Target, the DUF4259 domain-containing protein from Oxalobacteraceae: MRKPIILLALLFFSKLTWAGAWGANAFENDDALDWLSVCTKVQGSDAVSDALNAVLKSEFVEVDVGAAGIAAAEIVAAKRGQPSSELPEDARTCIARLHKVESLAARARTVVQKVMNPKTSELAAEWANNGSKAWQASLADLAKRLAR
Binder, the starting 93-residue minibinder: VEYTEEDKEVLREAARLAEENPDRFEVLREYDRLVVQHLQALAGRGASPDDLKAKRKWFRPARKYFRRYLRHRDLGDEEKAAEYLREFLEYAR

The two are predicted to dock like this:
């Protein structure tokens, strides 16, 4: 049985599009997963509100701040009964421990719109220069789920 | 995890490409291509999945400083561009 691990590693790395991401969905990047590890350790809403507020405070949103803000917005949507089909296990752990984040939906929608705009977000600027269709569809879906 | 001269040479090559190309998004795509090629070569030489993941994560903060350098170069902010280039090159030392 020769080297199935090497073949799998090559398949994983052929999916790296850029910026530590391997897909267009909210948790398919290292920045989102690093934020999520913090979320799993906090009992209150602070991790979620802090990530959303970091986006809103930014004059120009850095990639890591934007990725964490989108991840937090997905957690808000999930707590409101509108989860993405692509939630990793740590997201479910974070959701199970959180209280009173459902009221952040309007703030989360504003965050999504700011991150989607290449004039205010480096993440959007990079996606626009690498083919952003799937990424934009993912964020548009999130914004709709946050409105429900 | 030990970061080798081969790992650091990826960063030095990216810096050389940036000097030749004013298009920051093309340079960032080349950075990512160099990192992927490097990690694929390490996988072909038997690096474990855990080692590859650790190195991928190491290239992430380097990429952040490189991106900031390129953006401030585009904005004409020489002081911030130099600061971020220095931060990036610390990973190659």

The binder's second and third helices lie against a target surface with two characters. One is greasy and aromatic: F12, F13, L16, W18 and W22. The other is strongly acidic: D30, D31 and D34 on one side, E62, D64, E122 and E126 on the other. The starting binder meets the acids mostly with arginines and lysines. Its R56 pairs with target D30, K57 with D34, R60 with D31 and D34, and R63 with E126, while F25, V36 and L39 supply greasy contacts.

Each design below changes the best binder so far, called the incumbent, and replaces it only if it is predicted to do better. Both the structures and the verdicts on binding come from computation, not from experiment.

## Design 1: F25->R

F25 sits on the binder's helix 2, its ring against target residues A125, E126 and N129. The mutation swaps that flat, greasy ring for a long, positively charged chain. E126 could welcome the charge, but the aromatic surface is lost.

Predicted binding is greatly reduced, and the starting binder remains the incumbent. The model no longer places the complex with confidence, so there are no new contacts to read, and the old ones do not explain why the loss is so large.

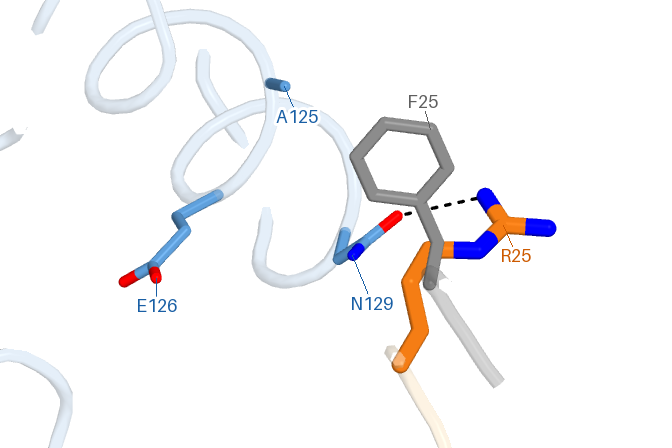
F25->R on the binder, with the old side chain in gray, the new one in orange and target residues A125, E126 and N129 in blue. Only one of the repeated predictions is pictured each time, with dashes for its possible hydrogen bonds; the text goes by what most predictions agree on, which may be fewer bonds.

## Design 2: R60->N

R60, on helix 3, lies against target D30 and forms salt bridges with D31 and D34. Asparagine is shorter and carries no charge, so both salt bridges must go, though it can still hydrogen-bond.

The mutation is predicted to be advantageous, and this design becomes the incumbent. N60 now rests against target G20 and hydrogen-bonds to D31. Nearby, the binder's R56 gains contact with F12, while R67 loses its salt bridge to E62. A likely reason is size: the smaller side chain fits beside G20 and still offers D31 a polar partner.

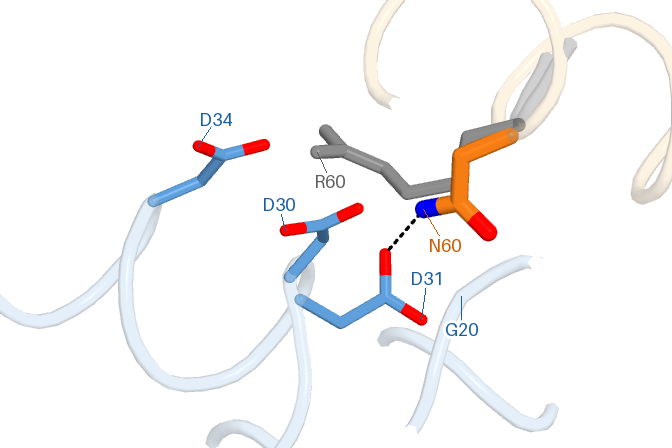
R60->N on the binder, with target residues G20, D30, D31 and D34.

## Design 3: D32->M and R56->L

Two mutations arrive together. D32, on helix 2, touches target W18, and its side chain hydrogen-bonds to the backbone of A19, although its negative charge lies close to that of E126. R56, on helix 3, rests against F12 and W22 and forms a salt bridge with D30. Both replacements are uncharged and greasy.

This is a far poorer predicted binder, and the incumbent stays. The model finds no dependable placement for either new side chain. Neither methionine nor leucine can replace the polar links of the originals, which probably matters, but the two effects cannot be separated.

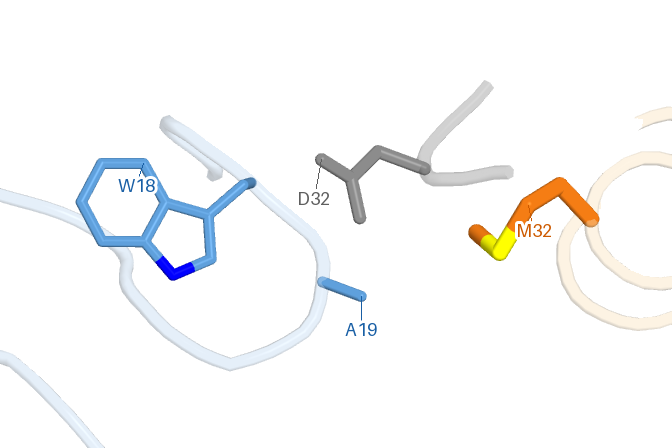
D32->M on the binder, laid onto the earlier design's pose, with target residues W18 and A19.

## Design 4: A43->L and N60->I

A43, on helix 2, makes only slight contact with target A9. N60 is the asparagine from Design 2, set against G20 and hydrogen-bonded to D31. Both positions receive larger, greasy side chains.

Predicted binding falls sharply, and the incumbent is kept. L43 finds no lasting contact with the target. I60 touches G20 and D30 but cannot hydrogen-bond to D31. Elsewhere the binder's R63 reaches A19, R68 pairs with D64 and R71 with E122, while V35, V36 and R56 lose contacts with A19, L16 and F12. Isoleucine's lack of a polar group beside D31 is a plausible part of the cause, though A43->L may contribute.

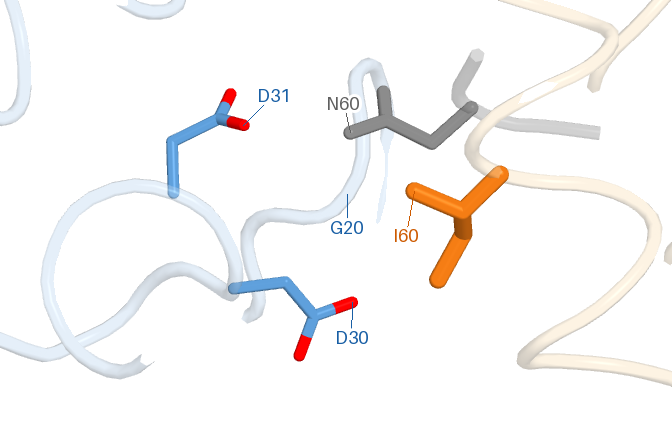
N60->I on the binder, with target residues G20, D30 and D31.

## Design 5: K53->Y and P61->K

Both residues are on helix 3, and neither has a lasting contact with the target. The first mutation trades a positive charge for an aromatic ring; the second puts a positive charge where a proline was.

The pair is a better predicted binder and becomes the incumbent. Y53 still has no lasting contact, and K61 only grazes target D34. A lysine near an aspartate is favorable in charge, but so slight a contact explains little, and the gain belongs to the pair.

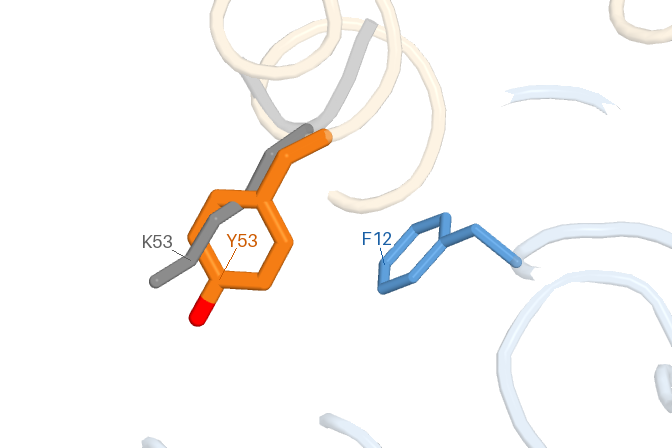
K53->Y on the binder, with target residue F12.

## Design 6: R56->Y and R71->L

R56 touches target F12, F13 and W22 while holding its salt bridge to D30. R71, further along helix 3, lies against F60. Tyrosine could still meet the aromatic residues, and leucine could still meet F60, but both positive charges disappear.

The combination is predicted to be severely damaging, so the incumbent stands. Neither new side chain has a trustworthy position in the model. Tyrosine cannot form the salt bridge to D30, which may be part of the problem; R71->L may add to it.

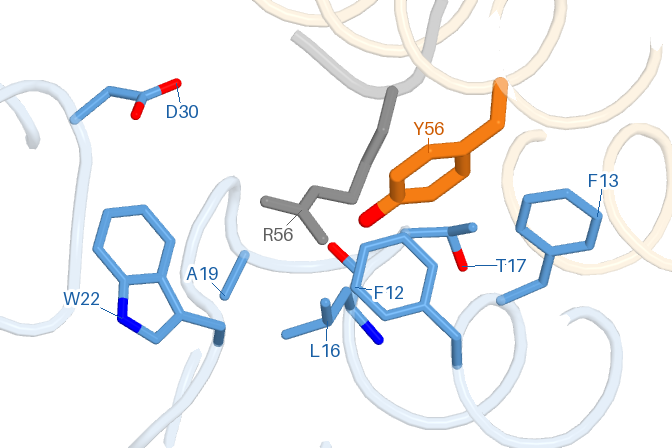
R56->Y on the binder, with target residues F12, F13, L16, T17, A19, W22 and D30.

## Design 7: F25->Y, R63->L and R67->S

F25 still rests against target A125, E126 and N129. R63 touches W18 and pairs with E126, and R67 touches V63 and pairs with E122. The first mutation merely adds a hydroxyl to the ring; the other two remove positive charges that face glutamates.

Predicted binding is much reduced, and the incumbent is unchanged. Once more the model gives no reliable arrangement. Losing two charges opposite E122 and E126 is the more obvious suspect, but the design does not show which mutation is responsible.

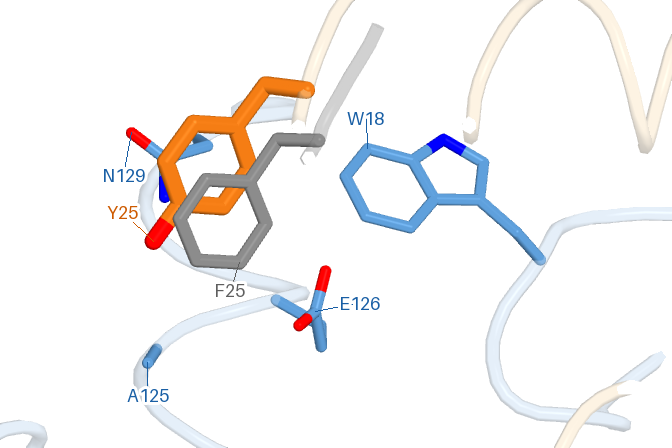
F25->Y on the binder, with target residues W18, A125, E126 and N129.

## Design 8: L52->F and K57->R

L52, on helix 3, touches target F13. K57 forms a salt bridge with D34. Both mutations keep the character of the residue: greasy stays greasy, and positive stays positive.

Together they are predicted to be advantageous, giving a new incumbent. F52 keeps its contact with F13, while R57 holds the salt bridge to D34 and also lies against D30. The binder's A43 gains F13, L39 loses it, and R56 loses F12. Arginine's larger charged group may serve the two aspartates better than lysine's, though F52 could equally account for the gain.

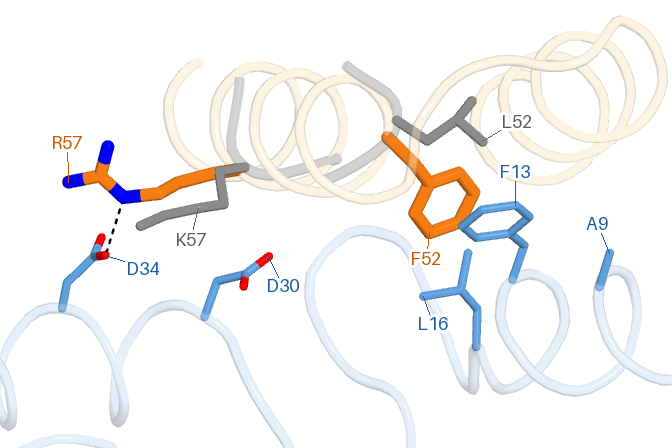
L52->F and K57->R on the binder, with target residues A9, F13, L16, D30 and D34.

## Design 9: D32->A, V35->F and R67->K

D32 touches target W18 and A19 and hydrogen-bonds to the A19 backbone. V35, also on helix 2, lies against A19. R67 touches V63 and forms salt bridges with E122 and E126. The mutations remove a polar group, add bulk, and exchange one positive side chain for another.

This trio is a far poorer predicted binder, and the incumbent remains. The modelled complex is again too uncertain to yield contacts. Alanine cannot make D32's side-chain hydrogen bond, a reasonable suspect, but the crowding that phenylalanine might cause beside A19 is another.

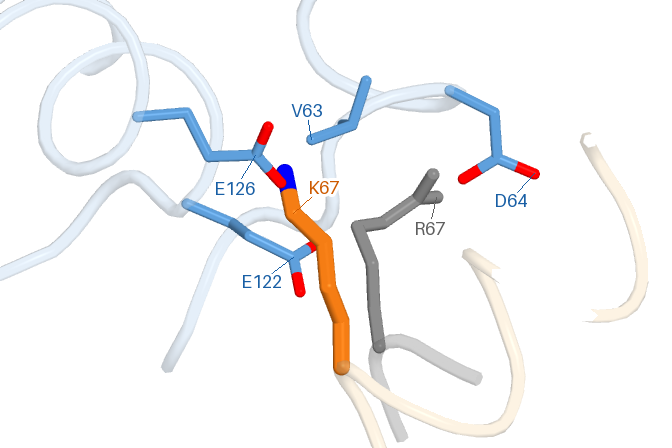
R67->K on the binder, laid onto the earlier design's pose, with target residues V63, D64, E122 and E126.

## Design 10: Q40->L and R67->A

Q40, on helix 2, has only a passing contact with target S14. R67 is the arginine that touches V63 and pairs with E122 and E126. One mutation adds a greasy side chain; the other cuts a charged one back to almost nothing.

Predicted binding is essentially unchanged, so the incumbent is retained. The binder shifts on the target. L40 now lies against L10 and F13, A67 only skims E122 and E126, R24 pairs with E122, and R63 reaches A19. In exchange, D32 loses its hydrogen bond to A19, V35 loses A19, and A43 loses F13. Gains and losses may roughly cancel, with R24 taking over some of R67's role.

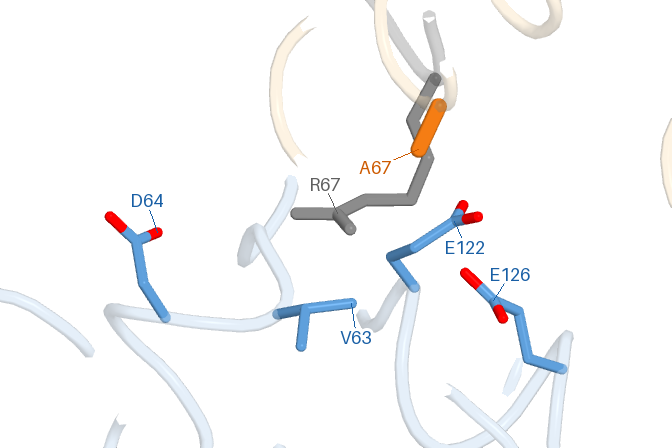
R67->A on the binder, with target residues V63, D64, E122 and E126.

## Design 11: S48->Q, R56->M and R63->Q

S48 sits in a loop without lasting target contact. R56 touches target L16 and W22 and pairs with D30, while R63 pairs with E126. Methionine and glutamine are both uncharged.

The three mutations are predicted to be highly damaging, and the incumbent holds. No confident interface emerges from the model. The loss of two positive charges opposite D30 and E126 is a likely contributor, although the design cannot divide the blame.

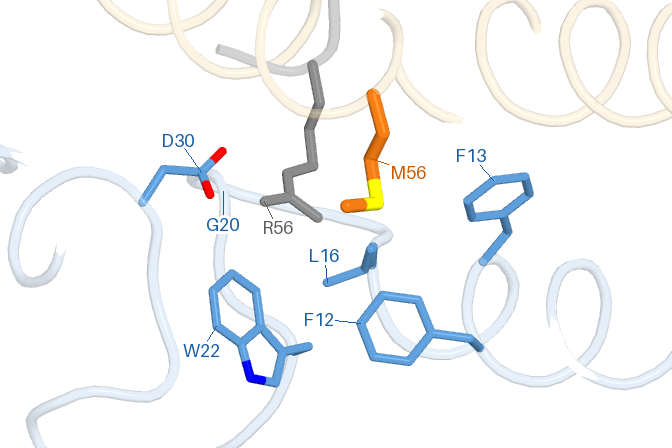
R56->M on the binder, with target residues F12, F13, L16, G20, W22 and D30.

## Design 12: Y31->H

Y31, on helix 2, lays its ring against target A19. Histidine is also aromatic, but smaller and more polar.

By itself, this mutation greatly reduces predicted binding, and the incumbent is kept. H31 has no lasting contact, and the binder shifts: D32 loses its hydrogen bond to the A19 backbone, while R71 gains a salt bridge with E122. The smaller ring probably fails to fill tyrosine's place against A19.

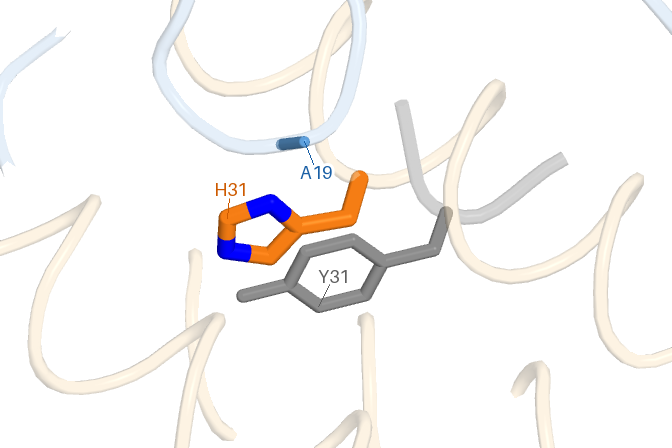
Y31->H on the binder, with target residue A19.

## Design 13: Y53->W and N60->Y

Y53 now touches target F12. N60 lies against G20 and D30 and hydrogen-bonds to D31. Both positions receive larger aromatic side chains.

The design is a much poorer predicted binder, leaving the incumbent in place, even though the new residues make many contacts. W53 meets L16 and W22. Y60 touches W18, A19, G20, D30 and D31, with hydrogen bonds to D31 and the A19 backbone. But the binder shifts, and F25 loses A125, E126 and N129 altogether. The added bulk may have forced that shift, at a cost the local contacts do not repay.

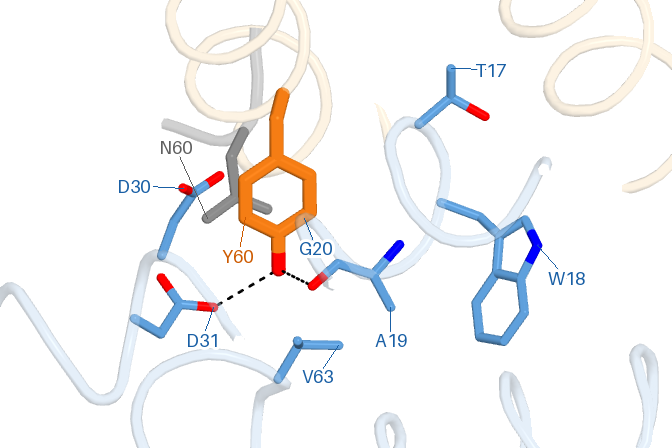
N60->Y on the binder, with target residues T17, W18, A19, G20, D30, D31 and V63.

## Design 14: P49->Y

P49, near the start of helix 3, touches target F12. Tyrosine is larger and aromatic, and proline's rigid ring is lost.

Predicted binding is reduced, though less drastically than in many of the designs above, and the incumbent stays. Y49 makes no lasting contact. A43 and F52 both lose F13, and K64 loses D64. The larger side chain apparently does not fit where the compact proline did.

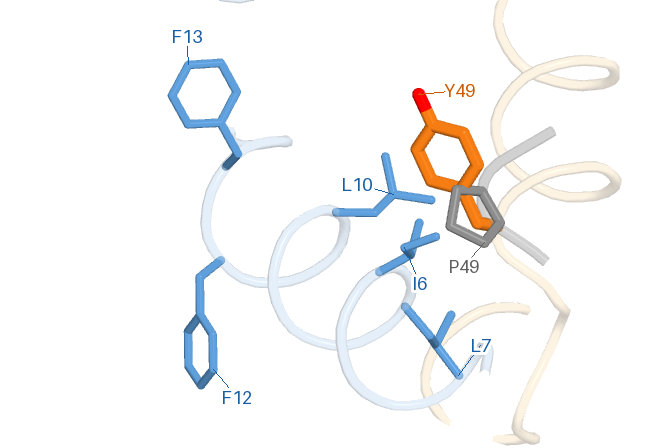
P49->Y on the binder, with target residues I6, L7, L10, F12 and F13.

## Design 15: F25->R, F52->Y and F88->Y

F25 again rests against target A125, E126 and N129, and the mutation is the one from Design 1, now in a changed binder. F52 touches F13. F88, on helix 4, has no lasting target contact. Tyrosine adds a hydroxyl at both of these positions.

The trio is a better predicted binder and becomes the incumbent. R25 keeps only N129, Y52 lightly touches F13 and L16, and Y88 touches nothing lasting. R63 gains A19, while R29 loses its hydrogen bond to the N129 backbone. These contacts do not explain the improvement, nor why F25->R is accepted here.

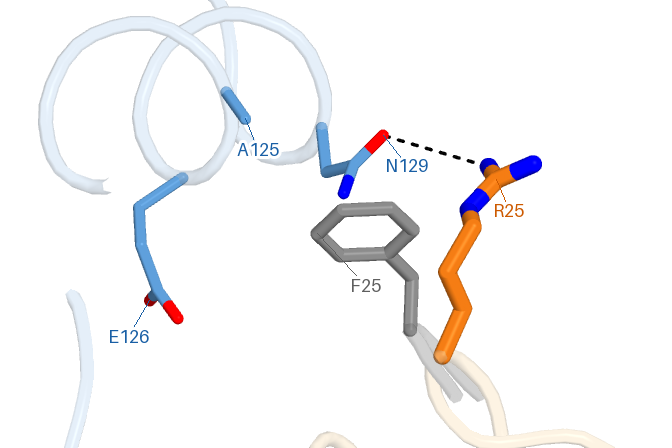
F25->R on the binder, with target residues A125, E126 and N129.

## Design 16: R57->F

R57 lies against target D30 and forms a salt bridge with D34. Phenylalanine offers a greasy ring and no charge.

Alone, the mutation is predicted to be severely damaging, so the incumbent is unchanged. F57 touches D30, L33 and D34, yet K61 loses its salt bridge to D34 and K64 loses its own to D64. An uncharged ring is a poor partner for two aspartates.

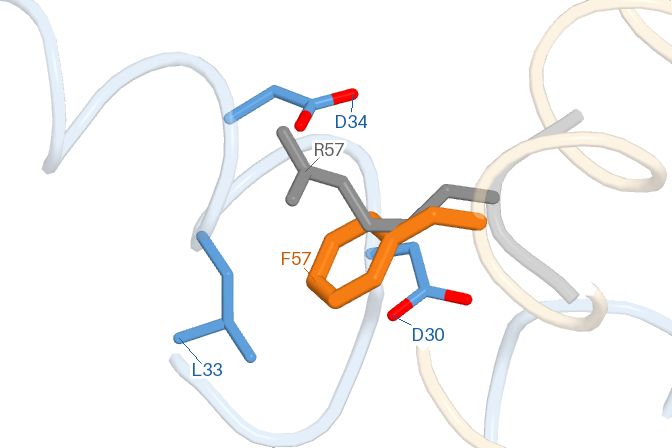
R57->F on the binder, with target residues D30, L33 and D34.

## What this target wants from a binder

The best design overall is Design 15, a far better predicted binder than the starting one: VEYTEEDKEVLREAARLAEENPDRREVLREYDRLVVQHLQALAGRGASPDDYYAKRRWFNKARKYFRRYLRHRDLGDEEKAAEYLREYLEYAR

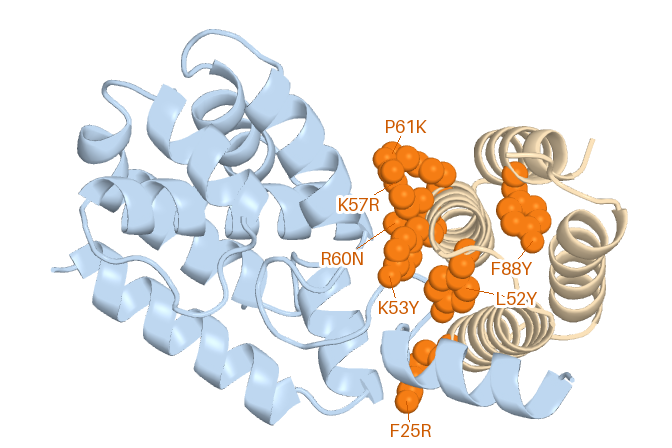
The whole complex, with the target in pale blue, the binder in pale orange and the side chains that differ from the start as orange spheres.

The predictions favor positive charge opposite the target's acids. At position 57, arginine serves D30 and D34, and phenylalanine alone is heavily penalized. At 56, arginine pairs with D30 and touches W22; leucine, tyrosine and methionine all appear in failed designs, though always with other mutations. R63, facing E126, has similar but equally entangled support. R67 looks more replaceable, since alanine is tolerated alongside Q40->L.

Position 60 is the exception to adding charge. A small polar asparagine, beside G20 and bonded to D31, is favored over arginine, while isoleucine and tyrosine both occur in poor combinations.

On helix 2, the predictions favor keeping Y31 against A19, because histidine alone is costly. D32, which hydrogen-bonds to the A19 backbone, is probably worth keeping too, although its replacements were never tested alone. At 49, compact proline is preferred to tyrosine.

Position 25 calls for caution: arginine fails in the starting binder but is accepted later in company. The advice, then, is to match the acids with positive charge, keep the side chain near G20 small and polar, and avoid greasy or bulky replacements there. More contacts at one residue do not guarantee better predicted binding if the rest of the interface shifts.